# Reading a minibinder interface, one side chain at a time

The target is an XRE family transcriptional regulator, or possibly one domain of it: MERIDASRLSLNEVFGVVATAEVGVYRVHCNVADTAGEIYDCEYISRPDDLHGLNPTIRRWLDDHPDYSIVPYTPPADEDIRRLMPSLTARQLRLGLMDAGITSTEVVAAIEKMPTERDRKTTAVEWEYATNFERCHPLITAIGNFLGLTNAQIDLMWRSASQI

The starting design is an 87-residue minibinder: SYQIELNKEQYIRILKSKIEEAQKKIEELEELIESGEGGDIEELEEELEIAKAKKKKYEVLLDLTKGMDGMTDEQKAKFFSDNMALD

Folding the sequences together gives this model.
């Protein structure tokens, strides 16, 4: 491992390199010495054209270690993305379903297909009385299952309805 | 972007084609059931329900696709990348 002069930022050790969504940009887990002389572990975002700070030293280290195993980028799971989607008011959900041609009769039929009596009863109450719905609410799963819609297709409906 | 509009136009054409295909299948099955020539009536009625469900699915998707106004171009592009293929 090549070290920087102690009067400057130094890269003491590389523990791991993880690819990001951006080609050539890496998250580098490493031990460094800062300009105040403090030594600590950090996560450094290394960009190929950044001439600042420790980055040129990190890029040189990467060039000197071309066989170092880089962890491939793993994008966020679609389920995580869905949890961050905005909730809909009951008005937005009902109007969104209507705009898609999904009738209240079909929603009730979707609820009746749920596997347990508890889920059917609870979901029927929430369809009738809830004021807001989260994207991951069991009613939404039930509608998708009944109509054979994928989660991506439901996302389309959800995003359109959020604009009402 | 005009690429997003081209993808939307293509998807609408595919959905309309799938709706027509499902409608023709429905008509064929209804004729077989009425005539009694198609064999097992319970199997034919099951196939008819499947064809009707497919038609309804594609009609819902067509309406959703026409109403994409509230989405960003990035969201639209991801949708078409993930959903251009239909069964």
């Amino acid at each position: 491992m090549e070290r920087i002069d102690a009067s400057r930022l130094s890269l003491n050790e590389v523990f791991g390199v993880v690819a990001t969504a951006e080609v050539g940009v890496y998250r580098v887990h490493c031990n460094v010495a800062d300009t105040a002389g403090e030594i600590y572990d950090c996560e450094y975002i290394s960009r190929p054209d950044d001439l600042h700070g420790l980055n040129p030293t990190i890029r040189r280290w990467l060039d000197d270690h071309p066989d170092y195993s880089i962890v491939p980028y793993t994008p966020p799971a679609d389920e995580d993305i869905r949890r961050l989607m905005p909730s809909l008011t009951a008005r937005q959900l009902r109007l969104g379903l209507m705009d898609a041609g999904i009738t209240s009769t079909e929603v009730v039929a979707a609820i009746e297909k749920m596997p347990t009596e508890r889920d059917r009863k609870t979901t029927a109450v929430e369809w009738e009385y809830a004021t807001n719905f989260e994207r991951c609410h069991p009613l939404i799963t039930a509608i998708g299952n009944f109509l054979g819609l994928t989660n991506a297709q439901i996302d389309l409906m959800w995003r359109s309805a959020s604009q009402i | 972007s005009y690429q997003i509009e081209l993808n939307k136009e293509q998807y609408i054409r595919i959905l309309k084609s799938k709706i027509e295909e499902a409608q023709k299948k429905i008509e064929e099955l209804e004729e077989l059931i009425e005539s009694g020539e198609g064999g097992d009536i319970e199997e034919l009625e099951e196939e008819l329900e499947i064809a009707k469900a497919k038609k309804k699915k594609y009609e819902v998707l067509l309406d959703l696709t026409k109403g994409m106004d509230g989405m960003t171009d990035e969201q639209k592009a991801k949708f078409f990348s993930d959903n251009m293929a239909l069964d």

The site centers on two stretches of the target, D99 to E106 and L147 to Q163, with D78 also nearby. Both stretches combine helix and loop, mixing hydrophobic side chains with polar and charged ones.

Nothing here is measured in a lab: structures and binding outcomes alike are computed. Each step makes a change to the binder and is compared with the working design, the best one so far.

## Polar positions on helices 3 and 2

Step 1 is Q75E, which puts a negative charge on helix 3. The starting design has no reliable placement on the target, so Q75 has no contacts we can trust. Is the Q75E variant worth pursuing for binding?

Prediction: No, it binds worse. Its placement is also uncertain, so contacts cannot explain the drop.

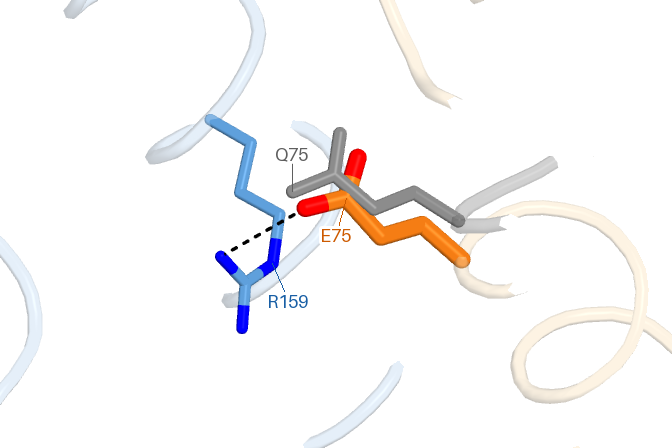
Q75E near target R159, with the old side chain in gray, the new one in orange and the target in blue. Throughout, dashed lines are the polar contacts of just the one model drawn; the text follows the consensus of the predictions, so the two can differ.

Step 2, K56E, reverses a charge on helix 2 of the starting design, where the lysine's partners are likewise unknown. Does K56E raise binding?

Prediction: It doesn't; it lowers it. There is still no dependable pose to interpret, and the starting design stays.

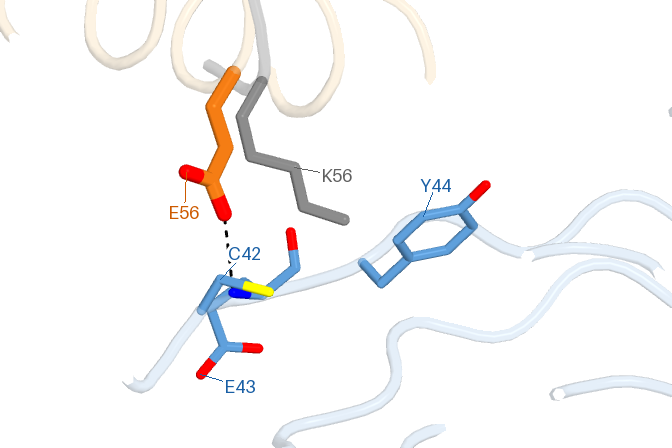
K56E with target C42, E43 and Y44, the old binder laid onto the new pose.

Step 3, D63K, makes the opposite charge swap on helix 2, again with no settled contacts for the old residue. Is it true that D63K would leave binding unaffected?

Prediction: No, binding would rise sharply. The binder now takes a well-defined position, with K63 resting against target A100. Target D99 is close by, so the aspartate may have been repelled by a like charge. The D63K variant becomes the working design.

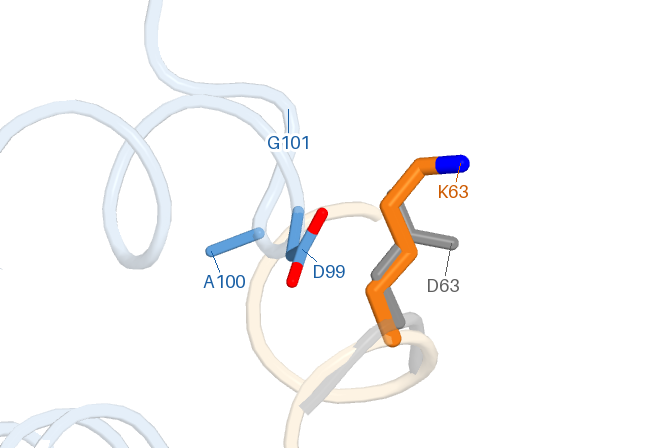
D63K beside target D99, A100 and G101.

## Along the helix surfaces

Step 4 is K78N, on helix 3, where the lysine only grazes target D78. Is this variant worth pursuing for binding?

Prediction: Not for binding; it's about the same. N78 has no lasting contact with the target, which suggests that the glancing one contributes little. K78 stays.

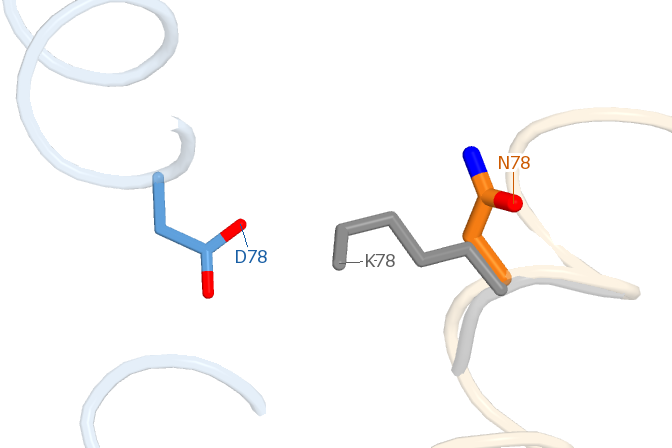
Binder change K78N beside target D78.

Step 5, E59Q, neutralizes a helix 2 glutamate that has no regular partner on the target. Does E59Q raise binding?

Prediction: It doesn't; binding is flat. Q59 finds no partner either, so this charge probably matters little to the interface. The change is set aside.

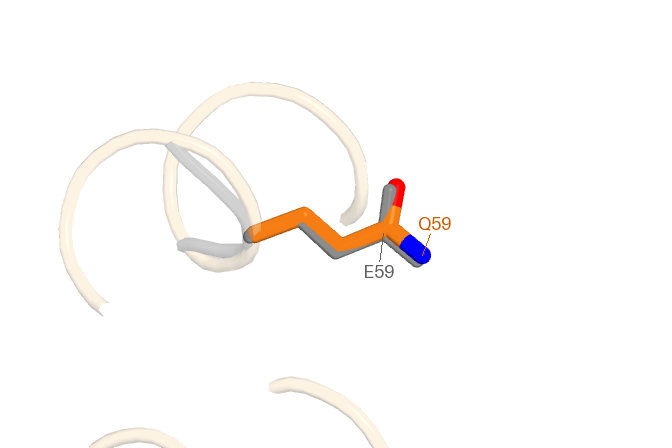
E59Q, with no target residue close enough to draw.

Step 6, K63S, swaps the lysine lying against target A100 for a small, neutral serine. Would binding be unaffected?

Prediction: Yes, essentially unaffected. S63 also sits against A100. Since serine does about as well as lysine, the gain in step 3 likely comes from removing aspartate more than from adding a positive charge. The working design keeps K63.

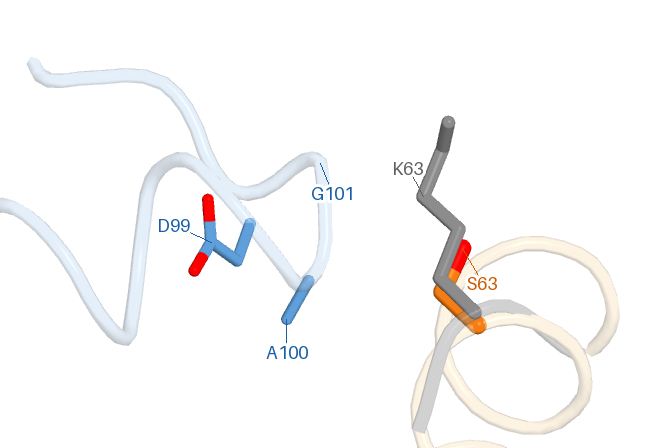
K63S beside target D99, A100 and G101.

Step 7, N83S, shortens a helix 3 side chain that brushes target T150, A152 and Q153. Is N83S worth pursuing?

Prediction: Not for binding, which hardly moves. S83 retains only a light touch on Q153, so the other contacts seem dispensable. N83 stays.

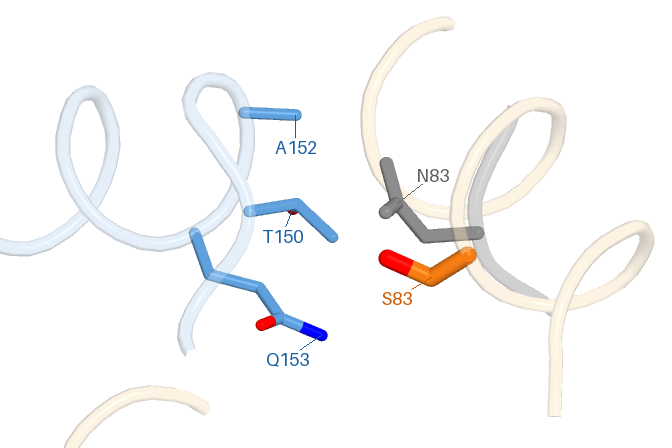
N83S near target T150, A152 and Q153.

Step 8 is K57F, which puts an aromatic ring on helix 2 in place of a lysine nestled against target G148. Does it raise binding?

Prediction: It doesn't; it lowers it greatly. The binder no longer has a dependable pose, and the change is dropped. A rigid, uncharged ring may suit this target loop less well than a flexible, charged chain.

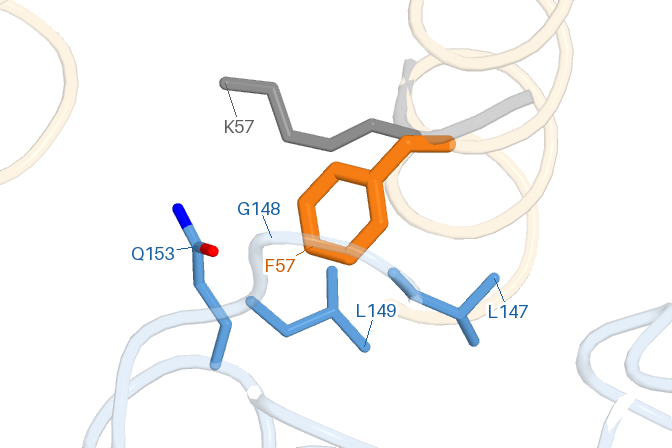
K57F with target L147, G148, L149 and Q153, the variant laid onto the earlier design's pose.

## The loop, the middle of the site and helix 1

Step 9, G70E, adds an acidic side chain to the loop between helices 2 and 3, where the glycine skims target R159 and Q163. Is it true that binding would be unaffected?

Prediction: Yes, more or less. E70 settles against target Q163, and binder N83 gains a hydrogen bond to target T150. However, the binder's G67 backbone loses its hydrogen bond to target S160, and its M71 and Q75 lose their packing against target R159. The gains and losses may cancel, and G70 stays.

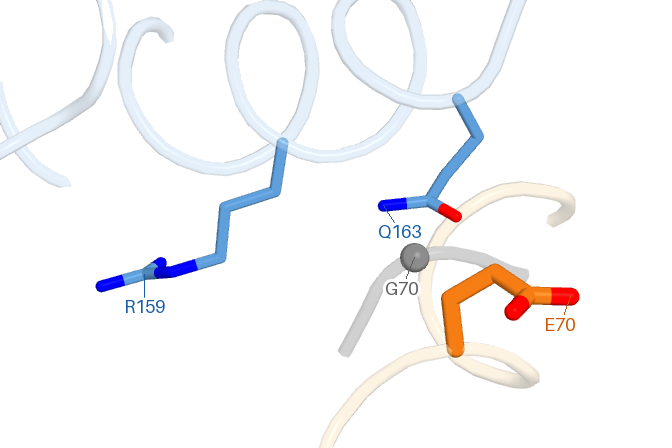
G70E near target R159 and Q163.

Step 10, L64Q, replaces a helix 2 leucine tucked against target A100, L156 and M157. Is the variant worth pursuing for binding?

Prediction: No, it binds far worse, and its placement becomes uncertain. Glutamine is similar in size, but its amide needs hydrogen-bond partners that this hydrophobic patch probably cannot supply. L64 is kept.

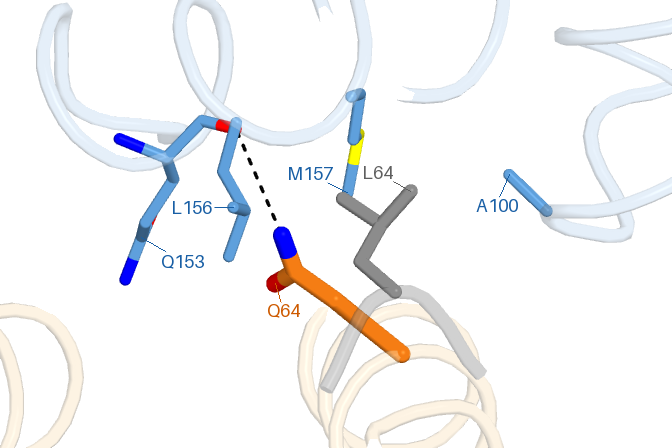
L64Q among target A100, Q153, L156 and M157.

Step 11, Y11T, trims a helix 1 tyrosine that only just reaches target Q153. Does Y11T raise binding?

Prediction: It doesn't; it lowers it. T11 makes no consistent target contact, although binder N83 picks up a hydrogen bond to Q153. These contacts do not readily explain the drop; perhaps the ring helps support the binder's own fold. Y11 remains.

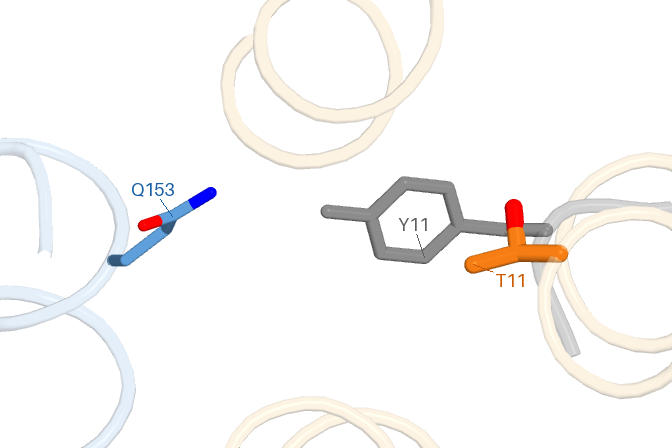
Y11T near target Q153.

## The neighboring lysines of helix 2

Step 12, K57N, returns to the lysine against target G148, this time with a shorter, polar amide. Would binding be unaffected?

Prediction: No, binding would drop steeply. No reliable pose remains, and K57 stays. Asparagine is small and polar, so the bulk and greasiness of phenylalanine are unlikely to be the whole story in step 8.

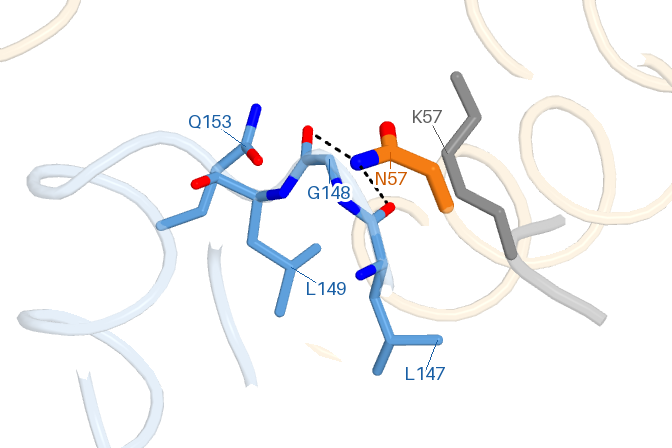
K57N beside target L147, G148, L149 and Q153.

Step 13, K57S, puts an even smaller side chain at the same G148 contact. Is K57S worth pursuing for binding?

Prediction: No, it binds much worse, with no clear placement, so K57 is retained. All three replacements lack lysine's flexible reach and positive charge. That charge might suit backbone carbonyls where the target helix ends at L147, though the packing contact alone does not establish this.

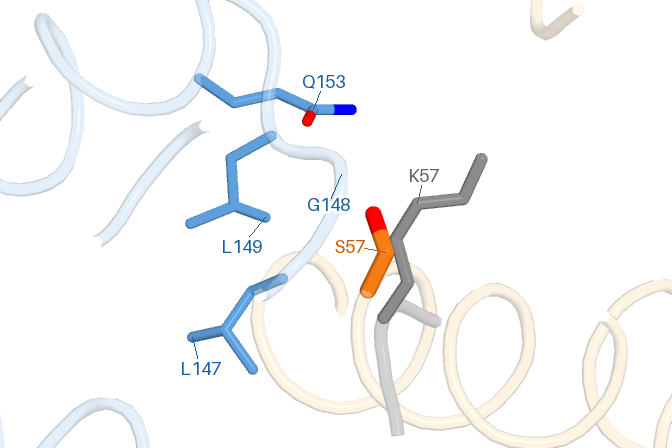
K57S beside target L147, G148, L149 and Q153.

Step 14 repeats K56E, now with D63K in place. Here K56 lies against target E106, forms a salt bridge with it, and donates a hydrogen bond to the backbone of target G101. Does K56E raise binding in this setting?

Prediction: It doesn't; it lowers it severely, and the pose becomes unreliable. Glutamate cannot donate that hydrogen bond and probably repels E106. The working design keeps K56.

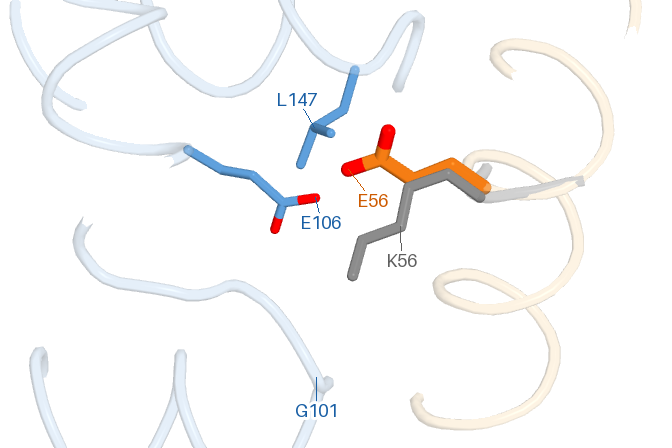
K56E with target G101, E106 and L147, the variant laid onto the earlier design's pose.

## The loop beside target S160

Step 15, G67N, gives a side chain to the loop glycine whose backbone hydrogen-bonds to target S160. Is it true that G67N would leave binding unaffected?

Prediction: No, binding would rise. N67 also hydrogen-bonds to S160. Its amide may offer a better-placed partner, or replacing glycine may steady the loop. The change is carried forward.

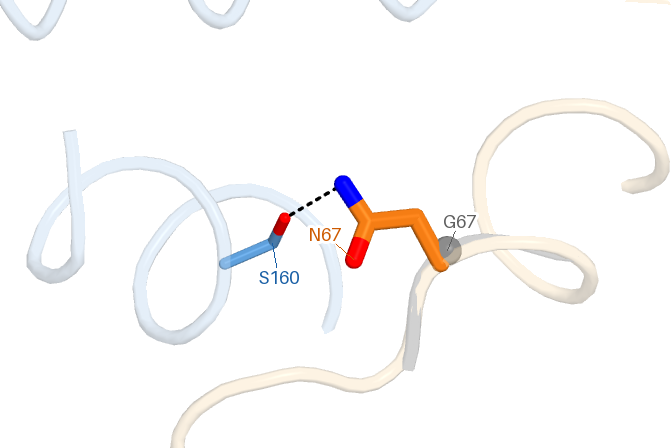
G67N beside target S160.

## What this target wants from a binder

The best design of the series is D63K/G67N, which has a confidently modelled interface and is predicted to bind far better than the start: SYQIELNKEQYIRILKSKIEEAQKKIEELEELIESGEGGDIEELEEELEIAKAKKKKYEVLLKLTKNMDGMTDEQKAKFFSDNMALD

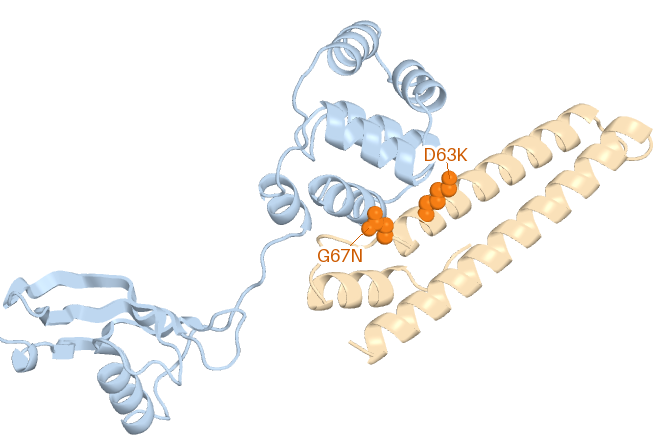
The whole final complex, with the target in pale blue, the binder in pale orange and the D63K/G67N side chains as orange spheres.

The predictions favor a hydrophobic center on helix 2. Binder L64 covers target A100, L156 and M157, while V60 meets target I102 and L149, and L61 meets L149 and Q153. Binder M68, M71 and F79 gather around target L156. Of these positions only 64 is varied, so the case for the others rests on modelled contacts.

Around that center, the predictions favor lysine at 56 for target E106 and G101, lysine at 57 against target G148, and lysine or serine at 63 beside target A100. In the loop, asparagine at 67 suits target S160, which also bonds with the binder's D69 backbone. Binder Q75, against target R159, and Y11 are both worth keeping.

The changes tried at 59, 70, 78 and 83 make little predicted difference, although binder K78 does form a salt bridge with target D78 in the final model. For predicted binding, the things to avoid are acidic side chains at 56, 63 and 75, a polar one at 64, and giving up the lysine at 57.